The target is a HAD family hydrolase from Betaproteobacteria, and the sequence shown may be one domain of it. Many enzymes of this family remove phosphate groups from their substrates.

Target sequence: MATVLKPIRAVVFDVYGTLAEIRDRRAPFKRLLRYAEEQGRKPQADDAALVMAQRGGLPEVAARLGVSLPEALYQLLEADLQAELSSIRLFDDVNGTLATLRDRGLKLALCSNLAEPYAAPIVAQLDRPLDCYAWSFNVGAIKPDPRIYAYVVQQLGCAAEEALFVGDSVEADFAGPTRIGMQARLIERGKPQALQVMTEGLTG

Where does the binder sit? The site combines a strand (Ala184 to Leu186), parts of two helices (around Phe174 to Arg179, and Val197 with Met198) and the loops beside them. Val170, Phe174, Leu186 and Val197 offer greasy surface, while Arg179, Arg185, Glu188, Lys191 and Glu200 add charge around it.

The binder is a nanobody, a single antibody domain that makes most of its contacts through three loops, CDR1 to CDR3. Residues are numbered sequentially along each chain.

Starting binder sequence: EVQLVESGGGLVQAGGSLRLFCAASGFTVSDYKMAWLRQAPGKRREWVALISTKGEIAYADSVKDRFTISRDNAKNTVSLQMNSLKPEDTAIYFCARMDSGLFRLWGQGTQVTVSS

Computed backbone of the complex, before any changes:
């Protein structure tokens, strides 16, 4: 027998590529990983989690990689990080869409794979606090690990089937959430009204 | 006119293979996220494979490592190679185009029946 879809009571958003963009990309953590490889460290399958599933910035990640950063390189990477953080902007439709959904009584959350320094610039640009922030560095898991989706639905106090995941990654924002019973929609940021269209028909 | 037409379904014994085809007309398949979904008797329609405009692919856990989605831009088709078929794979299989995050354009579907 087909399972009847439950009404959506919560919306969970991916951040980068969905709600925000980095306008001055310098990729300081990618450069740090490249430096570690030049120093003889072999890339590992779990390097994304090493960067994003634990707290810390460049010095903490360098320590986890087992490398010492020369002072000149550290200063260069830190300047690049600050340039990226300063260039983070929410897309124009974000705060208005979030306000509309909140007025309809929907719970709102973010779920993002990111190194810790990238969280604060997002929160600072939101007009109002959201109900949950599932940051990979705080949860200890990155998408599509089911633990991060389970964390967010638990924090929102709803069934997985009552939560809609909106993001831009086929594996992290569609396949991953659907495996735990969430509904999912893939945003198309090159199109008009991209975020409003993703939330069309939600009433709370 | 915008259409999707599935073909390649049929009856096959467990452990066998089938290849489904989806012919698109009226639009270019590489401009959209495209998917295969299936509906077994008494069940909801569920996605089984998805391919993005950039070629990123995801599979439902139930078909991973057995099914392969592919896109042929020259023929404007999407295919689903289904290997190691199980009776649980018995369903009507639909090709779909994603519009604005939803599967809005569908084909008529093609029946796949896997006998034990």
């Amino acid at each position: 027998m087909a399972t009847v879809l439950k009404p959506i009571r919560a919306v969970v958003f991916d951040v980068y590529g969905t709600l925000a963009e980095i306008r001055d990309r310098r990729a300081p953590f990618k450069r740090l990983l490249r430096y570690a490889e030049e120093q003889g460290r072999k890339p590992q399958a779990d390097d994304a989690a090493l960067v994003m599933a634990q707290r810390g910035g460049l010095p903490e990640v360098a320590a986890r990689l087992g490398v010492s950063l020369p002072e000149a390189l550290y200063q260069l990477l830190e300047a690049d990080l600050q340039a990226e953080l300063s260039s983070i902007r929410l897309f124009d439709d974000v705060n208005g869409t979030l306000a509309t959904l909140r007025d309809r009584g929907l719970k709102l959350a973010l779920c993002s794979n990111l190194a810790e320094p990238y969280a604060a610039p997002i929160v600072a640009q939101l007009d109002r606090p959201l109900d949950c922030y599932a940051w990979s560095f705080n949860v200890g898991a990155i998408k599509p690990d089911p633990r991060i989706y389970a964390y967010v639905v638990q924090q929102l106090g709803c069934a997985a089937e009552e939560a809609l995941f909106v993001g831009d990654s086929v594996e992290a924002d569609f396949a991953g959430p659907t495996r735990i019973g969430m509904q999912a929609r893939l945003i198309e940021r090159g199109k008009p009204q991209a975020l409003q269209v993703m939330t069309e028909g939600l009433t709370g | 006119e915008v259409q999707l037409v599935e073909s390649g379904g049929g009856l096959v014994q467990a452990g066998g293979s089938l290849r489904l085809f989806c012919a698109a007309s009226g639009f270019t398949v590489s401009d959209y996220k495209m998917a295969w979904l299936r509906q077994a008797p008494g069940k909801r329609r569920e996605w089984v494979a998805l391919i993005s405009t950039k070629g990123e692919i995801a599979y439902a856990d139930s078909v991973k490592d057995r099914f392969t989605i592919s896109r042929d831009n020259a023929k404007n088709t999407v295919s689903l190679q289904m290997n190691s078929l199980k009776p649980e794979d018995t369903a009507i299989y639909f090709c779909a185009r994603m519009d604005s995050g939803l599967f809005r354009l569908w084909g008529q579907g093609t029946q796949v029946t896997v006998s034990s």

How are the variants judged? Structures and outcomes alike are computed, not measured: each mutation's effect is inferred from how a structure prediction rates the interface. Each variant is compared with the parent sequence, meaning the best design so far.

### G101L

What happens when the binder's Gly101, in CDR3, becomes leucine? The glycine has no side chain and lies lightly against the target's Ala184, Arg185, Leu186 and Met198.

Result: A large predicted loss, so the parent sequence stays. The model no longer places the binder with confidence, leaving no new contacts to read. Leucine's bulk may simply not fit where glycine lies so close to the target.

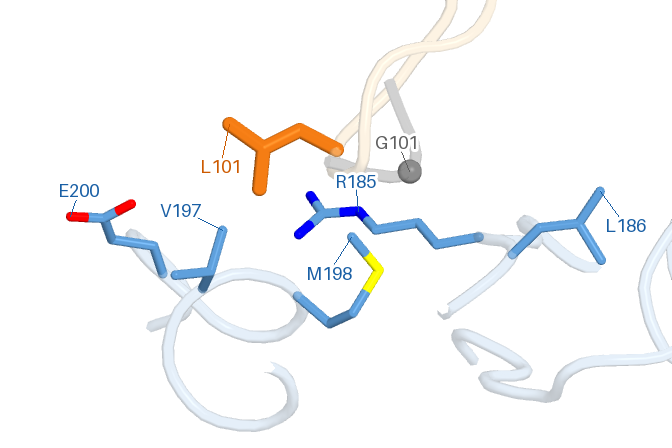
Close-up of G101L, with the old side chain in gray, the new one in orange and target residues Arg185, Leu186, Val197, Met198 and Glu200 in blue. Here and below, any dashes link polar atoms that lie close in one sampled model; a bond that most other predictions lack is treated as absent in the text.

### I57Q with G101Q

Can glutamine serve at two binder positions at once? Ile57, in CDR2, makes slight contact with the target's Val170, and Gly101 lies along the 184–186 strand and Met198.

Result: The variant is far inferior by the score, and the parent sequence is kept. Again the binding pose is uncertain. Glutamine is also much larger than glycine, which may matter at 101, but the two mutations are not separated.

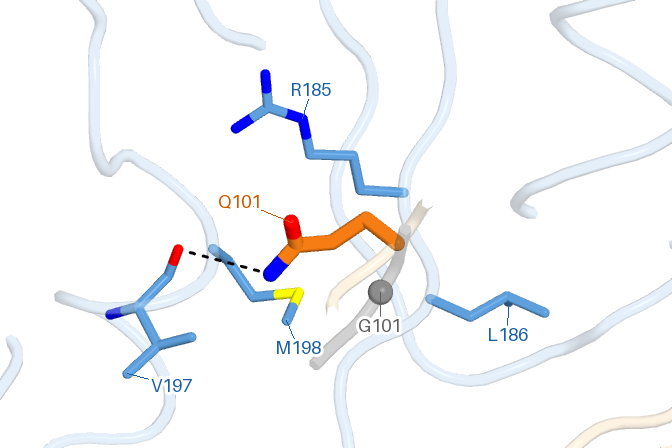
Close-up of G101Q beside target residues Arg185, Leu186, Val197 and Met198.

### E56L, G101M and F103I

What if three binder positions turn to aliphatic side chains or methionine? Glu56 (CDR2) packs against the target's Val170 and hydrogen-bonds to its backbone. Gly101 touches the strand lightly, and Phe103 (CDR3) packs against the target's Phe174.

Result: This variant comes out far behind in the prediction and is dropped. No reliable pose remains. Leucine cannot replace glutamate's hydrogen bond, a plausible part of the loss, though any of the three mutations could be responsible.

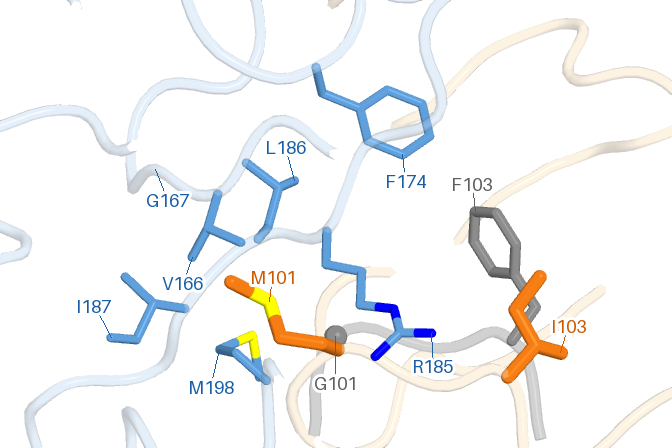
Close-up of G101M and F103I laid onto the earlier design's pose, near target residues Val166, Gly167, Phe174, Arg185, Leu186, Ile187 and Met198.

### F103S with R104L

How do two neighboring CDR3 changes fare together? In the binder, Phe103 packs on the target's Phe174, and Arg104 forms a salt bridge with the target's Glu200.

Result: The pair is predicted to destabilize the complex severely, so the parent sequence is unchanged. The model cannot settle on a pose. Small, polar serine offers little to a greasy partner such as Phe174, a likely contributor, but the effects of the two mutations cannot be told apart.

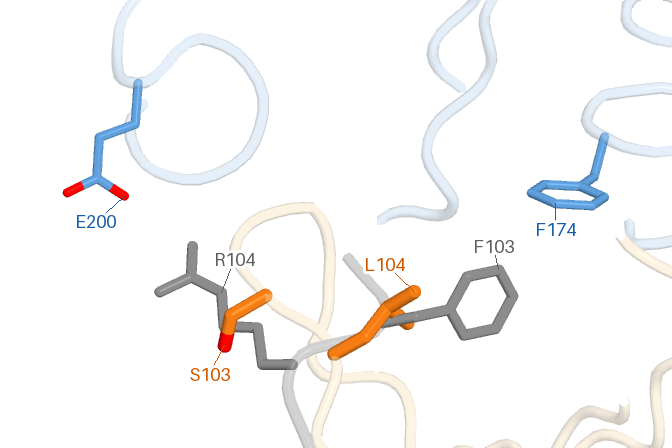
Close-up of R104L and F103S laid onto the earlier design's pose, with target residues Phe174 and Glu200.

### L50M with I57W

Does CDR2 accept two larger side chains? The binder's Leu50 packs on the target's Val170, Phe174 and Leu186, while Ile57 only grazes Val170.

Result: A predicted loss, though not a collapse; the parent sequence remains. Met50 keeps all three of leucine's partners, and Trp57 lightly touches the target's Val170 and Glu171. The binder's Glu56, however, no longer packs on Val170. Bulky tryptophan may disturb that neighbor, but this remains a guess.

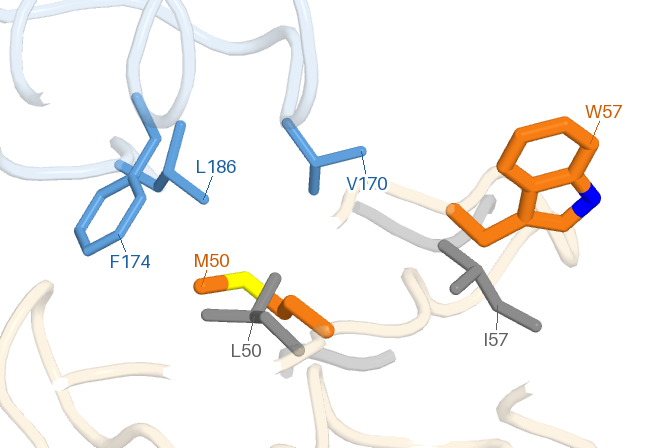
Close-up of L50M and I57W, with target residues Val170, Phe174 and Leu186.

### I57L with S100W

What does a large aromatic do at the binder's position 100? Ser100, in CDR3, packs on the target's Val197. Ile57, changed alongside it, has only light contact with Val170.

Result: The variant is predicted to diminish binding greatly, and it is not carried forward. Its pose cannot be trusted. Tryptophan's size is a possible problem in a spot that held serine, though I57L is not excluded as a cause.

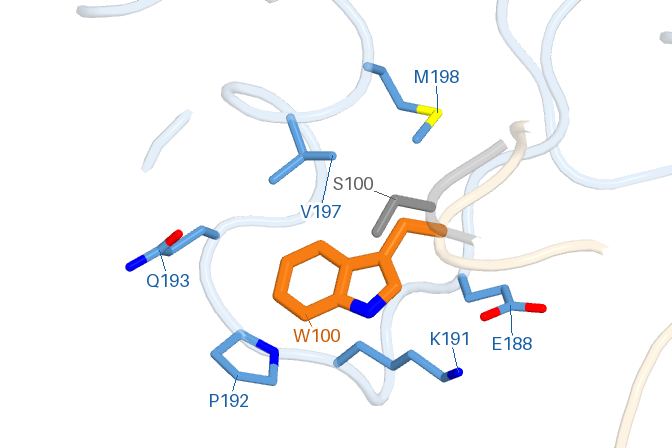
Close-up of S100W, with target residues Glu188, Lys191, Pro192, Gln193, Val197 and Met198.

### L50F

Can an aromatic ring replace the binder's Leu50? That leucine packs on the target's Val170, Phe174 and Leu186.

Result: By the score this single mutation is far inferior, so leucine stays. The model loses its confident placement of the binder. Phenylalanine is greasy too, so size or shape seems a likelier culprit than polarity.

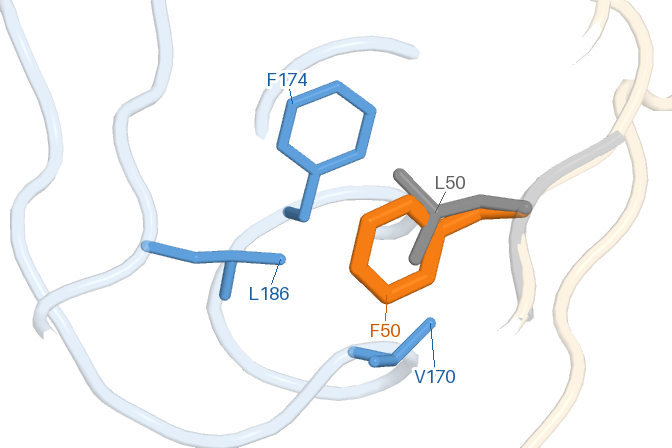
Close-up of L50F laid onto the earlier design's pose, with target residues Val170, Phe174 and Leu186.

### K33Y, S100N and R104A

What follows from changing one CDR1 and two CDR3 residues? In the binder, Lys33 packs on the target's Leu186, Ser100 on Val197, and Arg104 forms a salt bridge with Glu200.

Result: A clear predicted gain, and all three mutations enter the parent sequence. Tyr33 packs on the target's Val170 and Leu186 and hydrogen-bonds to the backbone of Asp168. Asn100 still packs on Val197, while Ala104 has no steady partner. Tyrosine can combine greasy packing with a hydrogen bond, which may outweigh the lost salt bridge, but the trio was not split.

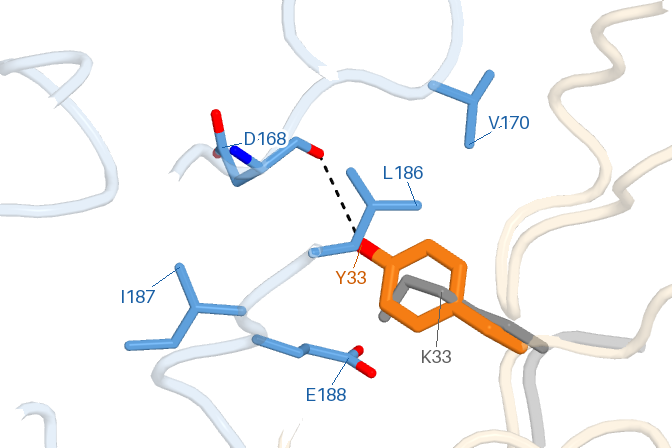
Close-up of K33Y, with target residues Asp168, Val170, Leu186, Ile187 and Glu188.

### I57F with G101N

Is asparagine easier to fit at the binder's position 101? Gly101 lightly touches the target's Arg185, Leu186 and Met198; Ile57, mutated with it, brushes Val170.

Result: The variant falls far behind in the prediction and is set aside. It yields no dependable pose. Even a medium-sized side chain may crowd position 101, although I57F could also contribute.

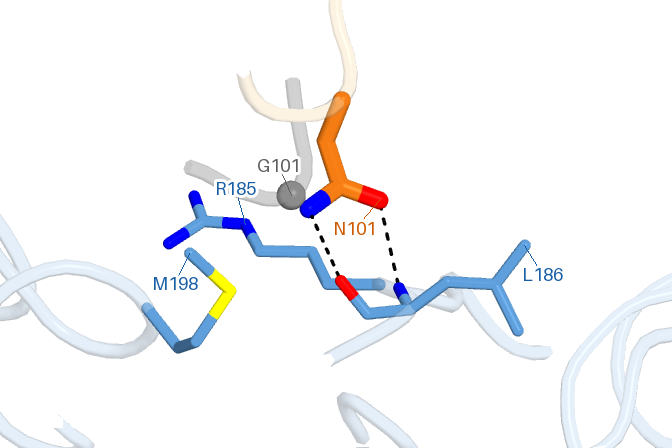
Close-up of G101N, with target residues Arg185, Leu186 and Met198.

### Y33L with A58L

Are two leucines a fair trade for the binder's Tyr33 and Ala58? Tyr33 packs on the target's Val170 and Leu186 and hydrogen-bonds to the backbone of Asp168. Ala58, in CDR2, packs on Val170.

Result: The complex is predicted to be strongly destabilized, and the parent sequence holds. The binder shifts on the target. Leu33 keeps only Val170, while Leu58 packs on Val170 and Glu171. Binder Leu50 loses Leu186, and Asp61 no longer packs on Arg179. Leucine cannot make tyrosine's side-chain hydrogen bond, which probably hurts, but A58L is not cleared.

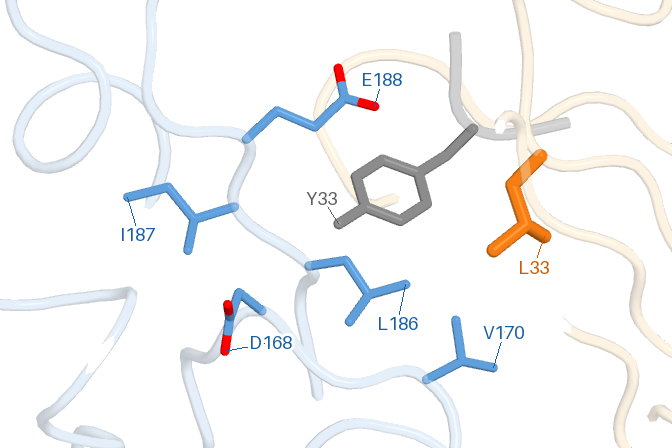
Close-up of Y33L, with target residues Asp168, Val170, Leu186, Ile187 and Glu188.

### D99S

Does a CDR3 residue without a steady target contact matter? The binder's Asp99 is such a residue, and here it becomes serine.

Result: The variant comes out ahead in the prediction, and Ser99 is carried forward. Serine has no steady partner either. Elsewhere in the binder, Arg44 now packs on the target's Thr3 and Glu56 hydrogen-bonds to the backbone of Glu171, while Leu102 stops packing on Arg185. These contacts do not clearly explain the gain.

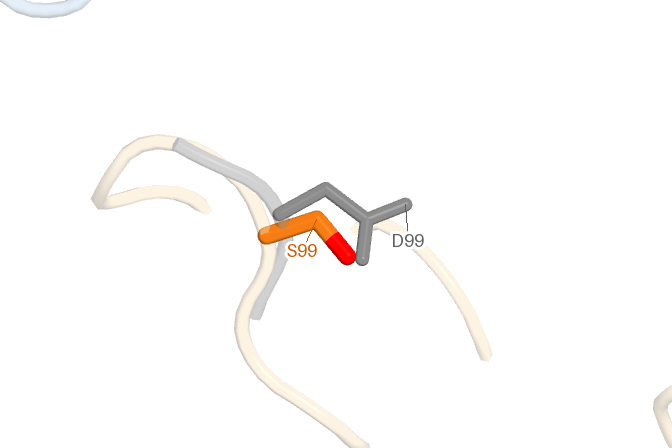
Close-up of D99S, where no target residue is close enough to be drawn.

### I57L with G101M

What about leucine at 57 and methionine at 101? The binder's Ile57 lightly touches the target's Val170 and Glu171, and Gly101 sits against Ala184, Arg185, Leu186 and Met198.

Result: A large predicted loss leaves the parent sequence in place. The pose is no longer confident. Methionine is flexible but still far bulkier than glycine, so crowding is a reasonable suspicion, not a proven cause.

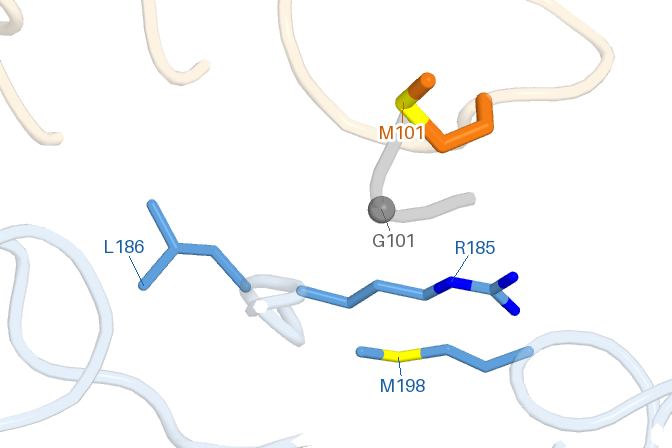
Close-up of G101M laid onto the earlier design's pose, with target residues Arg185, Leu186 and Met198.

### D31R with N100R

What do two arginines do in the binder's loops? Asp31, in CDR1, makes a backbone hydrogen bond to the target's Lys191. Asn100 packs on Val197.

Result: The pair is predicted to boost binding, and both mutations are kept. Arg100 still packs on Val197, forms a salt bridge with the target's Glu200 and makes a backbone hydrogen bond to Glu188. Arg31 has only faint contact with Lys191. The attraction between Arg100 and Glu200 is the likeliest help, though D31R is not tested alone.

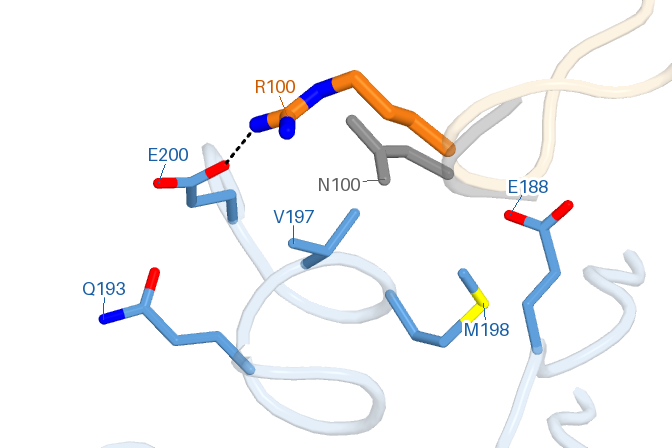
Close-up of N100R, with target residues Glu188, Gln193, Val197, Met198 and Glu200.

### Y32L, L50K and G101D

How does the interface respond to changes in all three loops? The binder's Tyr32 (CDR1) lies lightly against the target's Glu188 and Lys191, Leu50 packs on Val170 and Phe174, and Gly101 touches Arg185, Leu186, Glu188 and Met198.

Result: Far inferior by the score, this variant is discarded. No confident pose survives. Lysine puts a charge where leucine met greasy residues, a likely penalty, but blame cannot be divided among the three mutations.

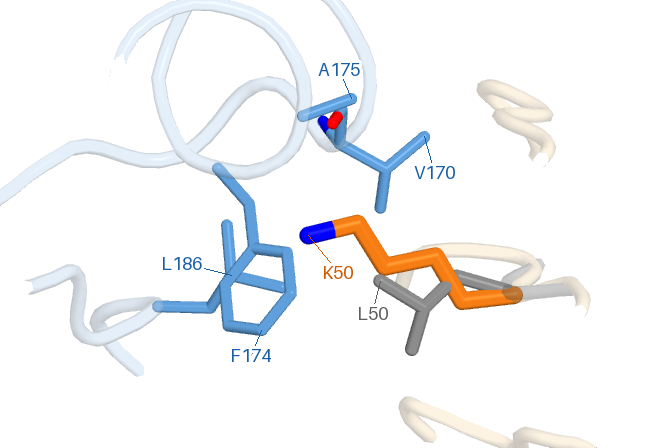
Close-up of L50K laid onto the earlier design's pose, with target residues Val170, Phe174, Ala175 and Leu186.

### I57M with M98L

What if methionine leaves one binder position and appears at another? Ile57 lightly touches the target's Val170 and Glu171; Met98, in CDR3, packs on Leu186.

Result: A predicted gain, so both mutations join the parent sequence. Met57 keeps the same light contacts, and Leu98 packs on the target's Leu186 and Glu188. Gly101 gains a backbone-to-backbone hydrogen bond with Leu186, and Phe103 now packs there too. In exchange, Tyr33 loses a hydrogen bond to the backbone of Ile187, and Arg100 its backbone bond to Glu188. Leucine suits a greasy neighbor, but the shares of the two mutations are unknown.

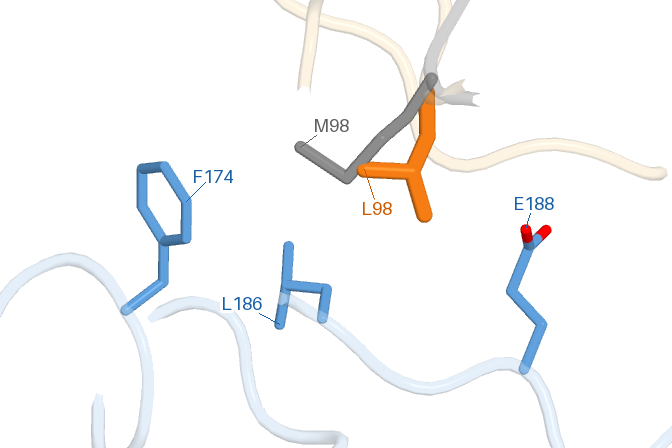
Close-up of M98L, with target residues Phe174, Leu186 and Glu188.

### E56S

Can a shorter polar side chain do the work of the binder's Glu56? The glutamate hydrogen-bonds to the target's Ser169 and to the backbone of Val170 and Glu171, and packs on Ser169 and Val170.

Result: The variant is inferior by the score, and glutamate is retained. Ser56 keeps only a slight touch on Val170. Serine is probably too short to hold the glutamate's network, and here a single mutation accounts for the loss.

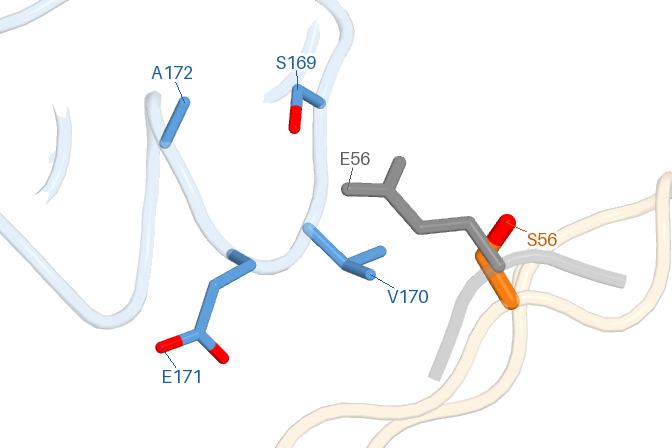
Close-up of E56S, with target residues Ser169, Val170, Glu171 and Ala172.

### Y59F with F103Y

What does moving a hydroxyl group between two aromatics do? The binder's Tyr59 (CDR2) makes a backbone hydrogen bond to the target's Arg179, and Phe103 packs on Phe174 and Leu186.

Result: Binding is predicted to diminish greatly, so neither mutation is kept. Phe59 retains its backbone bond, but Tyr103 only lightly meets Phe174. Elsewhere, Tyr33 loses its bond to the backbone of Asp168, and Glu56 its bond to Ser169. A polar hydroxyl may suit this greasy spot poorly, though the mutations came together.

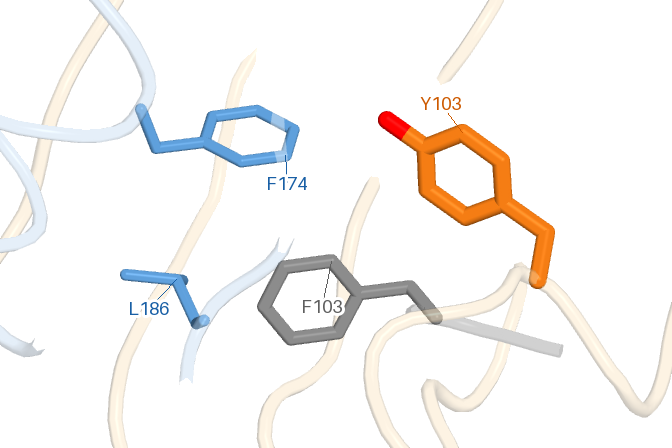
Close-up of F103Y, with target residues Phe174 and Leu186.

### The best design

Which sequence stands at the end? It is the parent sequence from I57M with M98L, predicted to be far better than the start. It carries D31R, K33Y, I57M, M98L, D99S, S100R and R104A.

Final binder sequence: EVQLVESGGGLVQAGGSLRLFCAASGFTVSRYYMAWLRQAPGKRREWVALISTKGEMAYADSVKDRFTISRDNAKNTVSLQMNSLKPEDTAIYFCARLSRGLFALWGQGTQVTVSS

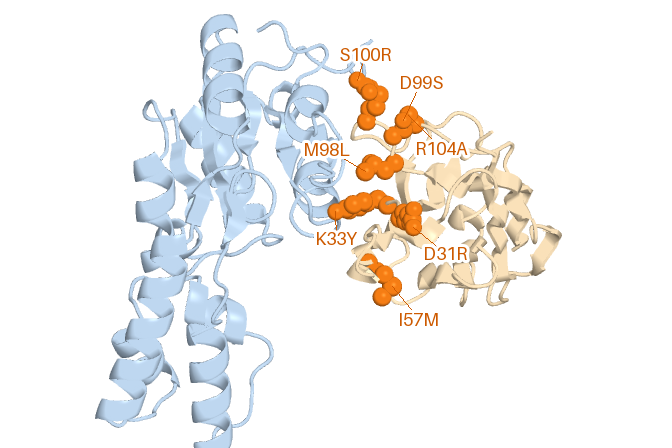
The whole final complex, with the target in pale blue, the binder in pale orange and the side chains that differ from the start as orange spheres.

### What does this target want from a binder?

The predictions favor a greasy center. Leu50 faces Val170 and Phe174, Phe103 faces Phe174 and Leu186, and Leu98 packs on Leu186. Phenylalanine at 50 fails on its own; serine, isoleucine and tyrosine at 103 appear only in losing variants, always with other mutations.

Around that center, polar groups need precise partners. Glu56 is the clearest case, since serine alone costs predicted binding. Tyr33 pairs packing with a hydrogen bond to the backbone of Asp168, and its support comes from combined mutations. Charge is favored where it meets its opposite: Asp61 with Arg179, and Arg100 with Glu200.

What should be avoided? Above all, a side chain at 101. Leucine fails there alone, and glutamine, methionine, asparagine and aspartate all sit in losing variants. Position 57 stays unresolved, because it never changes alone. Position 99 is a reminder that a residue without target contacts can still shift the prediction.